# Tuning a minibinder against Nocardia RNA polymerase subunit beta

The surface this binder covered on the DNA-directed RNA polymerase subunit beta of Nocardia had three main parts: a helix with exposed phenylalanines, a proline-bearing loop, and a group of strands dotted with arginines. A 68-residue minibinder laid two helices and their connecting loop across it.

Target sequence: MNHAAFADTPASRCAFYRRTCGLPAGIHPEIGRIVVKAGVVGGITMPDRMGQWVRDDMLFRGHPLGPVVAHIRSRRWTFLCRPDLPDDTRLFAALFRLDVSVVPFGGEIALPSPADANGGFRRWVVAPRDTFRPSGAVIVDCVLTCAGRSVVGERQRVIRDNAPSRAAEPNPGEARS

Starting binder: KEAILKFLFSLYNYISQYDVDSEEQQRRLSALMAPNVDAQQRASPSEEQSVLREALREIAEFLEEISQ

Modelled complex:
């Protein structure tokens, strides 16, 4: 339970992010937008569809999720993480070709704020509850794995070109046993 | 070359966070930026400034269009 259940203002929400979640958040005073500058906190932004795959892959591998922000209108998710990625522009460009962006050092990550009109801009997919954040390297590995599966799946579909039913699609393991 | 790429990544991040207001605009931004990042990676040292200048023209045009 976050402190937002009490007096939920940009100031109190920002204080919760700072004190409980270890997020170095600040407020734009004129608009009440809450932002974190990447540095001690990393961010990896991707389309919501990729985010869903990455979330599921992380959970499948037994990696706990950290906070995940949805940008509602643009349909993108930002995973908050430890900033353990190398400063490697070739890696960043490779991710960029997958429509995945590593928030650069000093870059801003907008967080949900009660000043956002009825949550129309940002909301938590995974709300922060404590200071835990997964490794950025783990998230990137999941991105690359998910993108590799998608590419292989597309090539296999094109090569086979007429597998009208995917017999492997009924998957009993997904019954959450 | 690395400094220019980092600048483009930063600019993308800022525009995506603050100026884009729809999935269509985000798609257009991503579609605009990816070829320019690729062109910058391929650019010889003598081409780096002209490739950057072209990317900035395209970004400025995009920003003007979405600001209406």
């Amino acid at each position: 339970m976050n402190h937002a259940a009490f007096a939920d203002t940009p100031a109190s929400r920002c204080a919760f992010y700072r004190r409980t979640c270890g997020l170095p958040a600040g407020i734009h005073p004129e608009i009440g937008r809450i932002v974190v500058k990447a540095g001690v906190v990393g961010g990896i932004t991707m389309p919501d569809r990729m985010g869903q795959w990455v979330r599921d892959d992380m959970l499948f591998r037994g990696h706990p999720l950290g906070p995940v922000v949805a940008h509602i209108r643009s349909r993108r998710w930002t995973f908050l993480c430890r900033p353990d990625l190398p400063d490697d522009t070739r890696l960043f460009a490779a991710l960029f070709r997958l429509d995945v962006s590593v928030v650069p050092f000093g870059g801003e990550i907008a967080l949900p704020s009660p000043a956002d009109a009825n949550g129309g801009f940002r909301r938590w997919v995974v709300a922060p509850r404590d200071t835990f954040r997964p490794s950025g390297a783990v998230i990137v590995d999941c991105v690359l794995t998910c993108a590799g599966r998608s590419v292989v799946g597309e090539r296999q579909r094109v090569i086979r070109d007429n597998a009208p039913s995917r017999a492997a699609e009924p998957n009993p393991g997904e019954a959450r046993s | 070359k690395e400094a220019i790429l980092k600048f483009l990544f930063s600019l993308y991040n800022y525009i995506s966070q603050y100026d884009v207001d729809s999935e269509e605009q985000q798609r257009r931004l991503s579609a605009l930026m990816a070829p320019n990042v690729d062109a910058q990676q391929r650019a010889s040292p003598s081409e780096e400034q002209s490739v950057l200048r072209e990317a900035l023209r395209e970004i400025a045009e995009f920003l003007e269009e979405i600001s209406q």

All structures and binding changes here came from a computational assessment of each variant's interface, and none was measured. Each candidate was built on the running best and compared with it. Mutations always refer to the binder.

## The target's loop and aromatic helix

The first candidate combined S10I and N13K in helix 1. Binder S10 had only grazed target P104, while N13 rested against it. The pair yielded a binder predicted to grip far less firmly than the starting design. No reliable pose emerged, so the contacts offered no explanation, and neither mutation could be singled out.

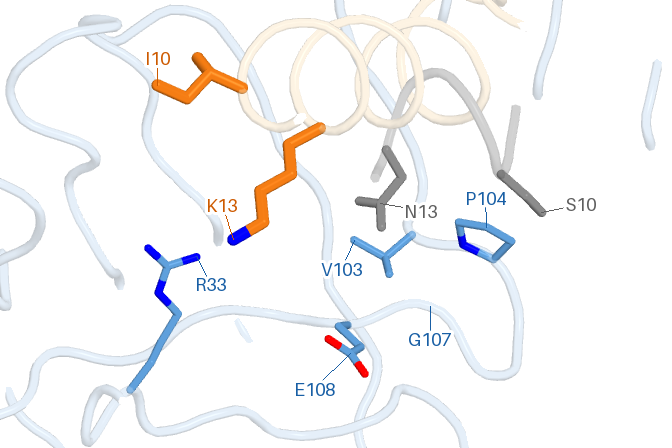
S10I and N13K overlaid on the earlier pose near target V103, P104 and E108, with old side chains gray, new ones orange and target residues blue. Each close-up shows one of several predicted models, with close polar atoms joined by dashes; the description keeps to bonds found in a majority of the models.

Next came V20R in the binder's loop and A34V in helix 2, where the old residues had brushed target S74 and F96, respectively. Following these mutations, the binder was expected to bind far less tightly. It could not be placed with confidence, so crowding by the larger side chains was only a guess.

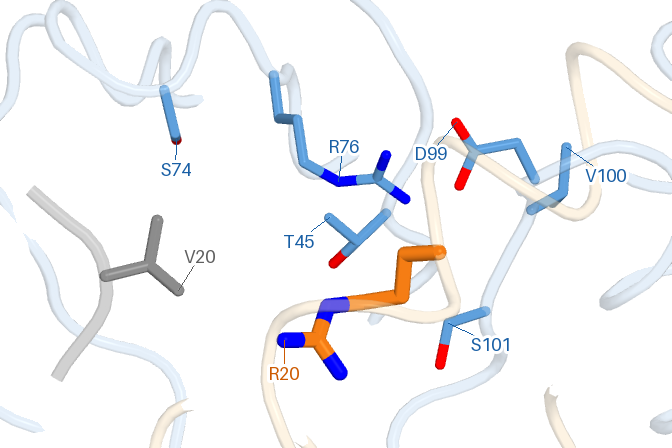
V20R overlaid on the earlier pose near target S74, R76 and D99.

S10D alone put a negative charge where serine had skimmed target P104. In the model, this appeared to leave the binder much worse at binding. Again there was no dependable pose, though a carboxylate may have been costly to desolvate beside a nonpolar proline ring.

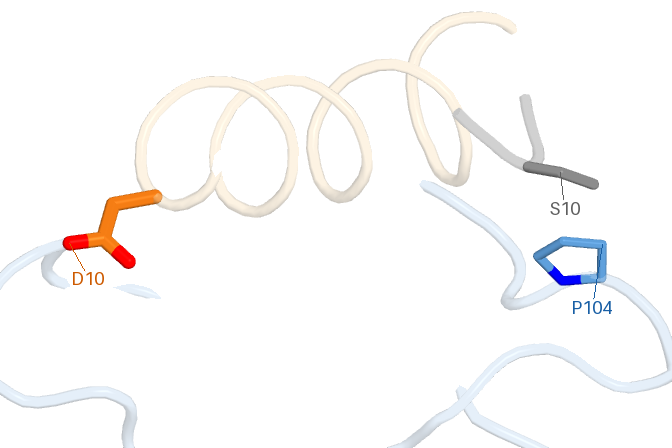
S10D overlaid on the earlier pose beside target P104.

F9N replaced a helix 1 ring that had nestled among target T89, F92, A93 and F96. The result was a steep decline in predicted binding. The asparagine instead hydrogen-bonded to the backbone of target V102 and leaned on P104, while binder K6 stopped packing against target T89. A small polar amide probably could not cover the hydrophobic patch as the ring had.

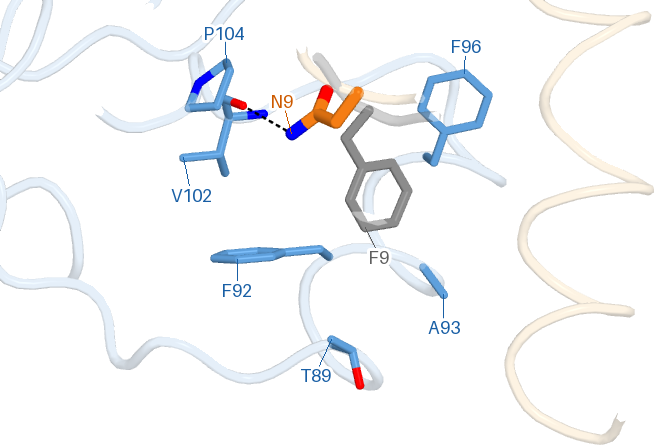
F9N among target T89, F92, A93, F96, V102 and P104.

F9G, Y12F, D21W and Q41E arrived together. Binder F9 had filled that same patch, and Y12 had hydrogen-bonded to target R76 while touching F96 and S101. Binder D21 had formed a salt bridge with target R73, and Q41 a hydrogen bond with R97. Once mutated, the design became a far weaker binder in the prediction, with no trustworthy pose. Losing the F9 ring was a plausible cause, though it was not isolated here.

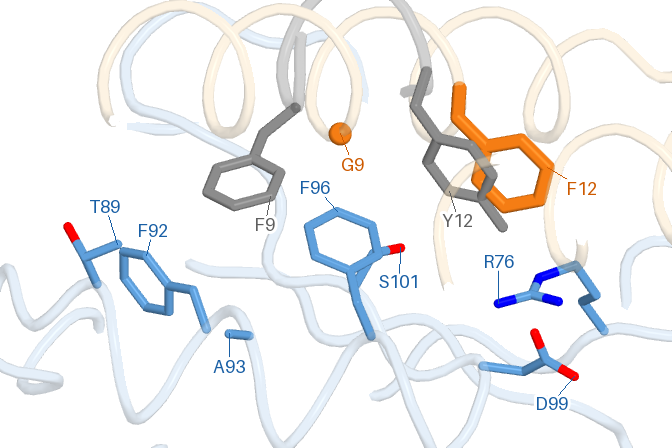
F9G and Y12F with target R76, F92, A93 and F96.

E2L and L5W changed the start of helix 1, where both old residues had lain against target T89. Predicted affinity fell sharply. Binder L2 now reached target D87, T89 and F92, and W5 covered T89, F92, A93 and F96. However, the pose shifted, separating binder F9 from target A93 and binder N13 from target P104. The tryptophan may have competed with F9 for one patch, buying new contacts at the expense of the original fit.

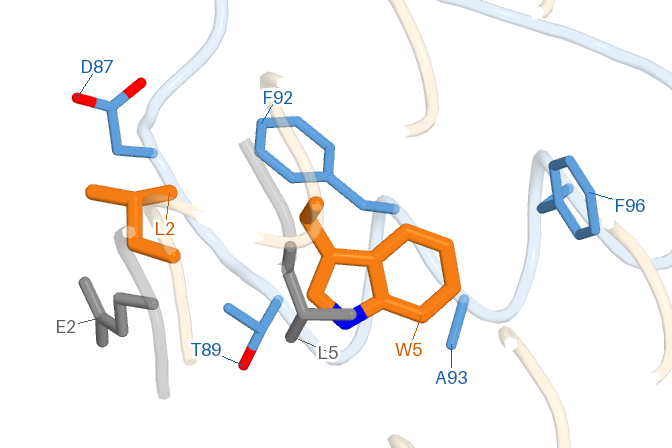
E2L and L5W against target D87, T89, F92, A93 and F96.

## The charged rim and the strands

Another candidate carried K6L, S10P, Y18Q and Q41E. Binder K6 had paired with target D87 and touched T89, and S10 had grazed P104. Binder Y18 had lain against target R33 and E108, hydrogen-bonding to the latter, and Q41 had bonded to R97. The modelled grip was far less firm.

L6 kept no steady contact, although P10 met target P104, Q18 hydrogen-bonded to R33 and E108, and E41 formed a salt bridge with R97. The lost D87 pairing, or strain from a proline within a helix, may have outweighed those contacts.

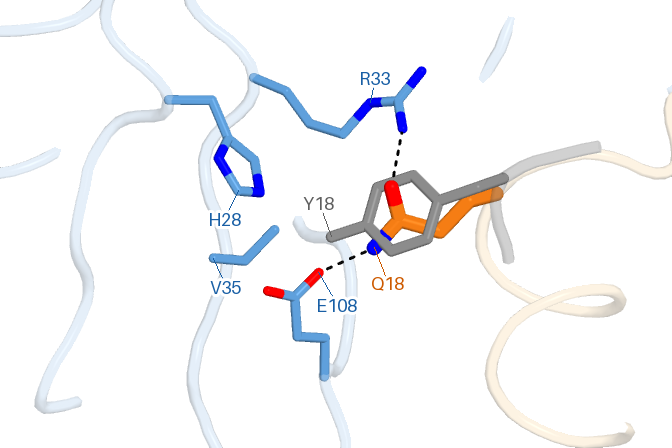
Y18Q beside target H28, R33, V35 and E108.

Q26Y put a ring in helix 2 where glutamine had fitted against target S74 and R76. Afterward, the binder was predicted to bind much less tightly. Tyrosine kept only the R76 contact. Binder Y12 also lost its hydrogen bond to target R76 and its contact with S101, and binder S30 lost its bond to target D99. The rigid ring probably fitted this polar corner poorly.

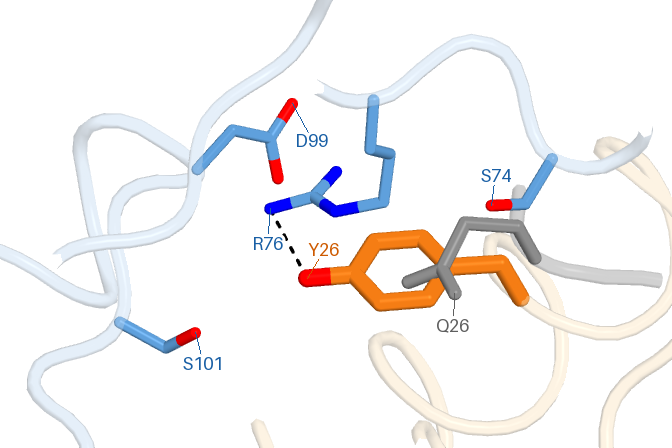
Q26Y near target S74, R76, D99 and S101.

Y18H and A34K altered the tyrosine lying on target R33 and E108 and the alanine just within reach of F96. In the model, they appeared to leave the binder better at binding, and this became the running best.

H18 hydrogen-bonded to both target R33 and E108. K34 stretched along target F96 and R97 and formed a salt bridge with D99, which lost its bond to binder S30. Lysine plausibly suited the spot because its hydrocarbon stem could cover a ring while its charged tip reached an acid, but neither mutation was tested alone.

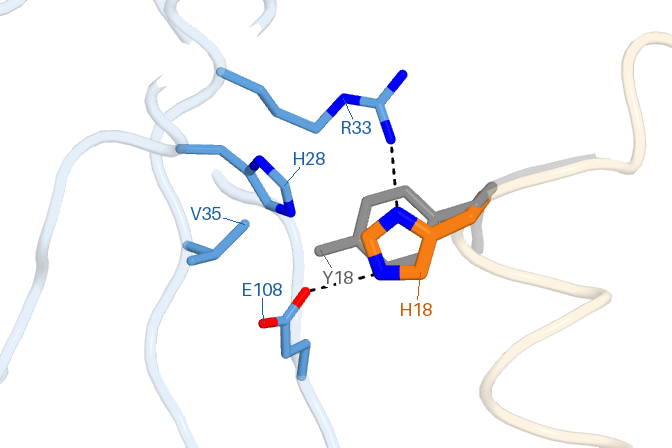
Y18H beside target H28, R33, V35 and E108.

With H18 and K34 carried forward, Q17N and D21T followed. Binder Q17 had touched target E108 and hydrogen-bonded to the A110 backbone, while D21 had paired with R73. Introducing them brought a large decline in computed binding. N17 bonded to the target's E108 backbone instead, and T21 scarcely reached R73 or S74. New contacts from binder D19 to target R73 and F121 apparently did not make up for the shorter reach at 17 or the missing salt bridge.

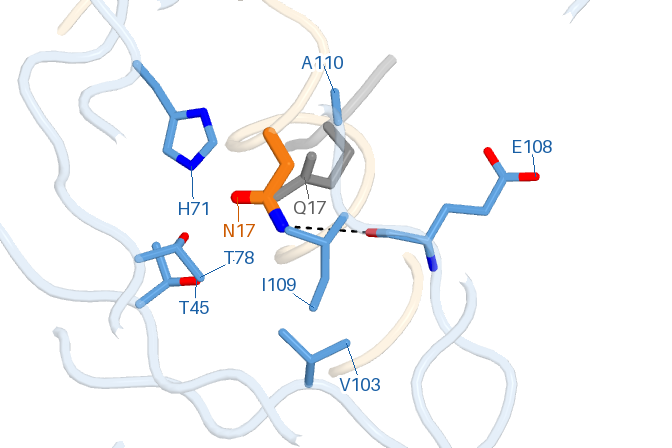
Q17N near target H71, E108, I109 and A110.

Q17M alone replaced the same glutamine, with its E108 contact and A110 backbone bond. Once it was introduced, the design became a tighter predicted binder and the new running best. Methionine gave up the hydrogen bond but settled against target H71, E108, I109 and A110. Elsewhere, binder Q41 gained contact with target A93 and binder E2 eased off target T89. The strand site seemed to reward a long, flexible, nonpolar side chain more than a single polar bond.

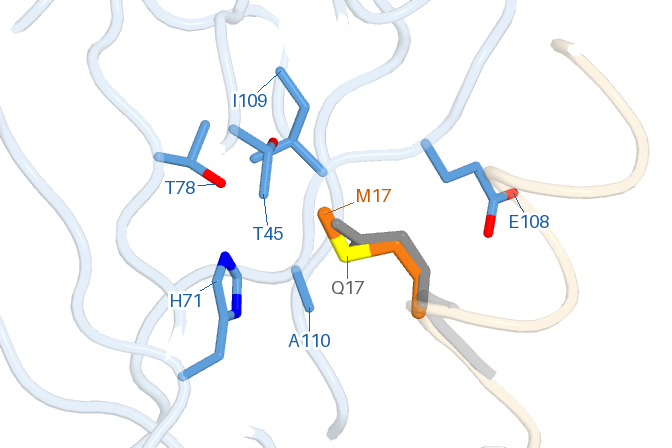
Q17M among target H71, E108, I109 and A110.

On the M17 design, D38E lengthened the helix 2 acid that had formed a salt bridge with target R97. Predicted affinity stayed about the same, so D38 was retained. The glutamate lay against R97 without the bridge, and binder E2 regained target T89. That particular ion pair may have contributed little, or the new packing offset its loss.

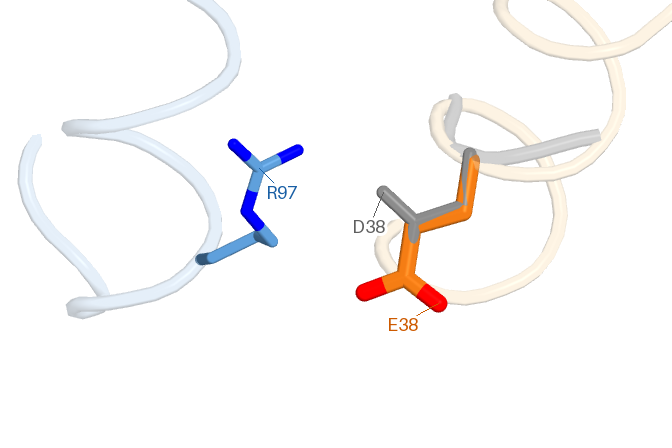
D38E beside target R97.

## Along the face of helix 1

F9T, M17N, H18K and S22Q were tried together. Binder F9 had covered target F92, A93 and F96, and M17 the strand site. H18 had bonded to target R33 and E108, while S22 had skimmed R73 and S74. This set yielded a binder modelled to grip far less firmly.

The pose shifted, with T9 moving to target V103 and P104 and N17 bonding to the E108 backbone. Neither K18 nor Q22 held a steady contact. Removing two hydrophobic anchors at once was a likely contributor.

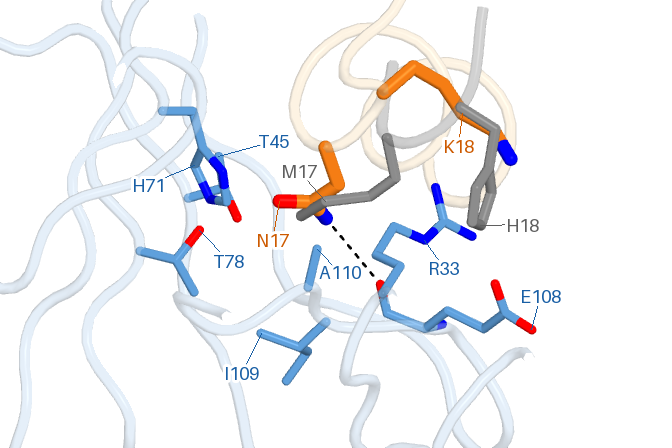
M17N and H18K near target R33, H71, E108 and A110.

The next set was E2D, S10R, N13H and S30I. Binder E2, S10 and S30 had made only glancing contact with target T89, P104 and D99, respectively. N13 had rested on target P104 and bonded to the E108 backbone. Following these mutations, the binder was expected to bind more tightly, and all four were carried forward.

D2 hydrogen-bonded to target T89, while R10 lay along P104 and bonded to the F105 backbone. H13 kept the E108 bond and spread over target V103, P104 and G107, and I30 joined the packing around F96. Turning marginal positions into real contacts while keeping the anchors probably helped, though the credit could not be divided.

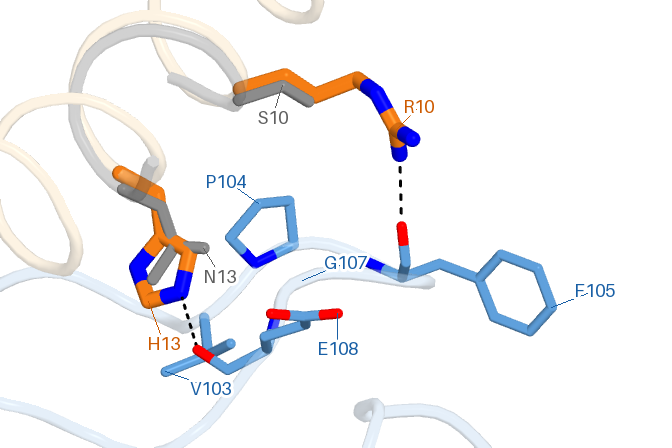
S10R and N13H along target V103, P104, F105, G107 and E108.

Y12Q and M17S replaced binder residues that by then sat against target F96 and against H71, I109 and A110, respectively. In the model, the binder appeared much worse at binding. Q12 still touched F96, but S17 only brushed target R33 and E108. Serine was probably too short to fill the strand site, though losing the tyrosine ring may also have mattered.

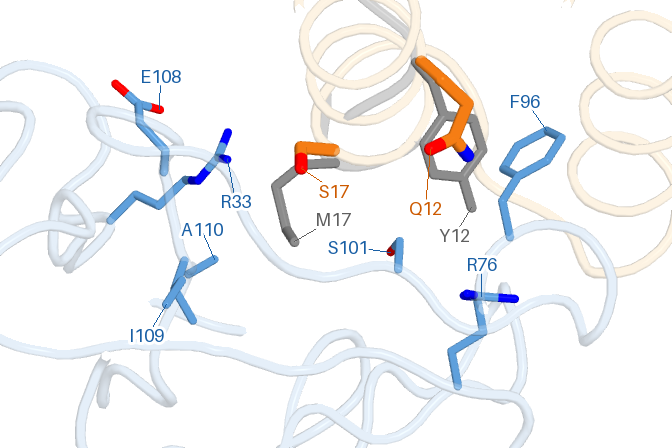
Y12Q and M17S with target R33, F96, E108, I109 and A110.

F9M, R10E, M17Q and Q26Y changed the binder residues holding, in order, the target's aromatic helix, P104 and F105, the strand site, and S74 and R76. What followed was a large decline in predicted binding. M9 kept target F92 and A93 but missed F96, and E10 lost the F105 backbone bond. Q17 made only faint contacts, and Y26 again lost target S74. Several footholds seemed to loosen together, consistent with the earlier single mutations at 17 and 26.

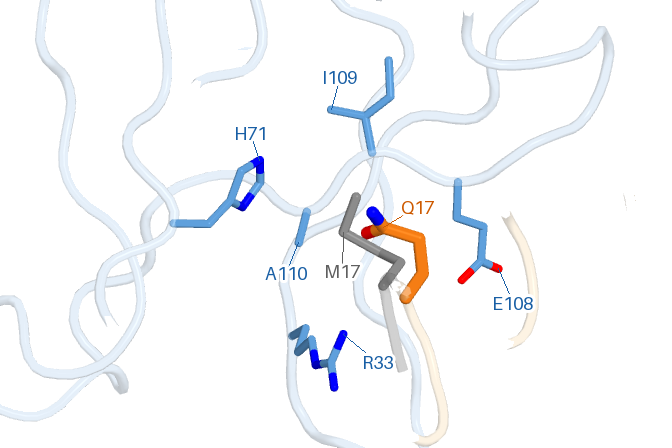
M17Q near target R33, H71, E108, I109 and A110.

## The whole interface

The best design overall carried E2D, S10R, N13H, Q17M, Y18H, S30I and A34K. It was predicted to bind far better than the start, with a confidently modelled interface.

Final binder: KDAILKFLFRLYHYISMHDVDSEEQQRRLIALMKPNVDAQQRASPSEEQSVLREALREIAEFLEEISQ

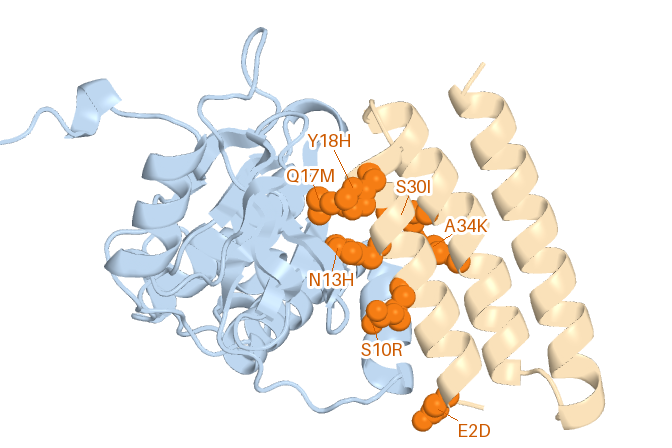
The final complex, with the target pale blue, the binder pale orange and side chains that differ from the start as orange spheres.

The predictions favored two hydrophobic anchors on the binder: phenylalanine at 9 against target F92, A93 and F96, and methionine at 17 against H71, I109 and A110. Both were supported by single mutations. Binder Y12, I30, M33 and V37 completed the cover over target F96.

Around those anchors, the favored design matched charges, pairing binder K6, D21, E23 and K34 with target D87, R73, R75 and D99, respectively. It also used side chains that could both pack and hydrogen-bond, namely D2, R10, H13 and H18, although these were only tested in groups. Either acid served at position 38.

The predictions argued against small or polar replacements at 9 and 17, aspartate at 10 and tyrosine at 26. They also disfavored added hydrophobic bulk at the start of helix 1, where extra contacts came with a shifted pose.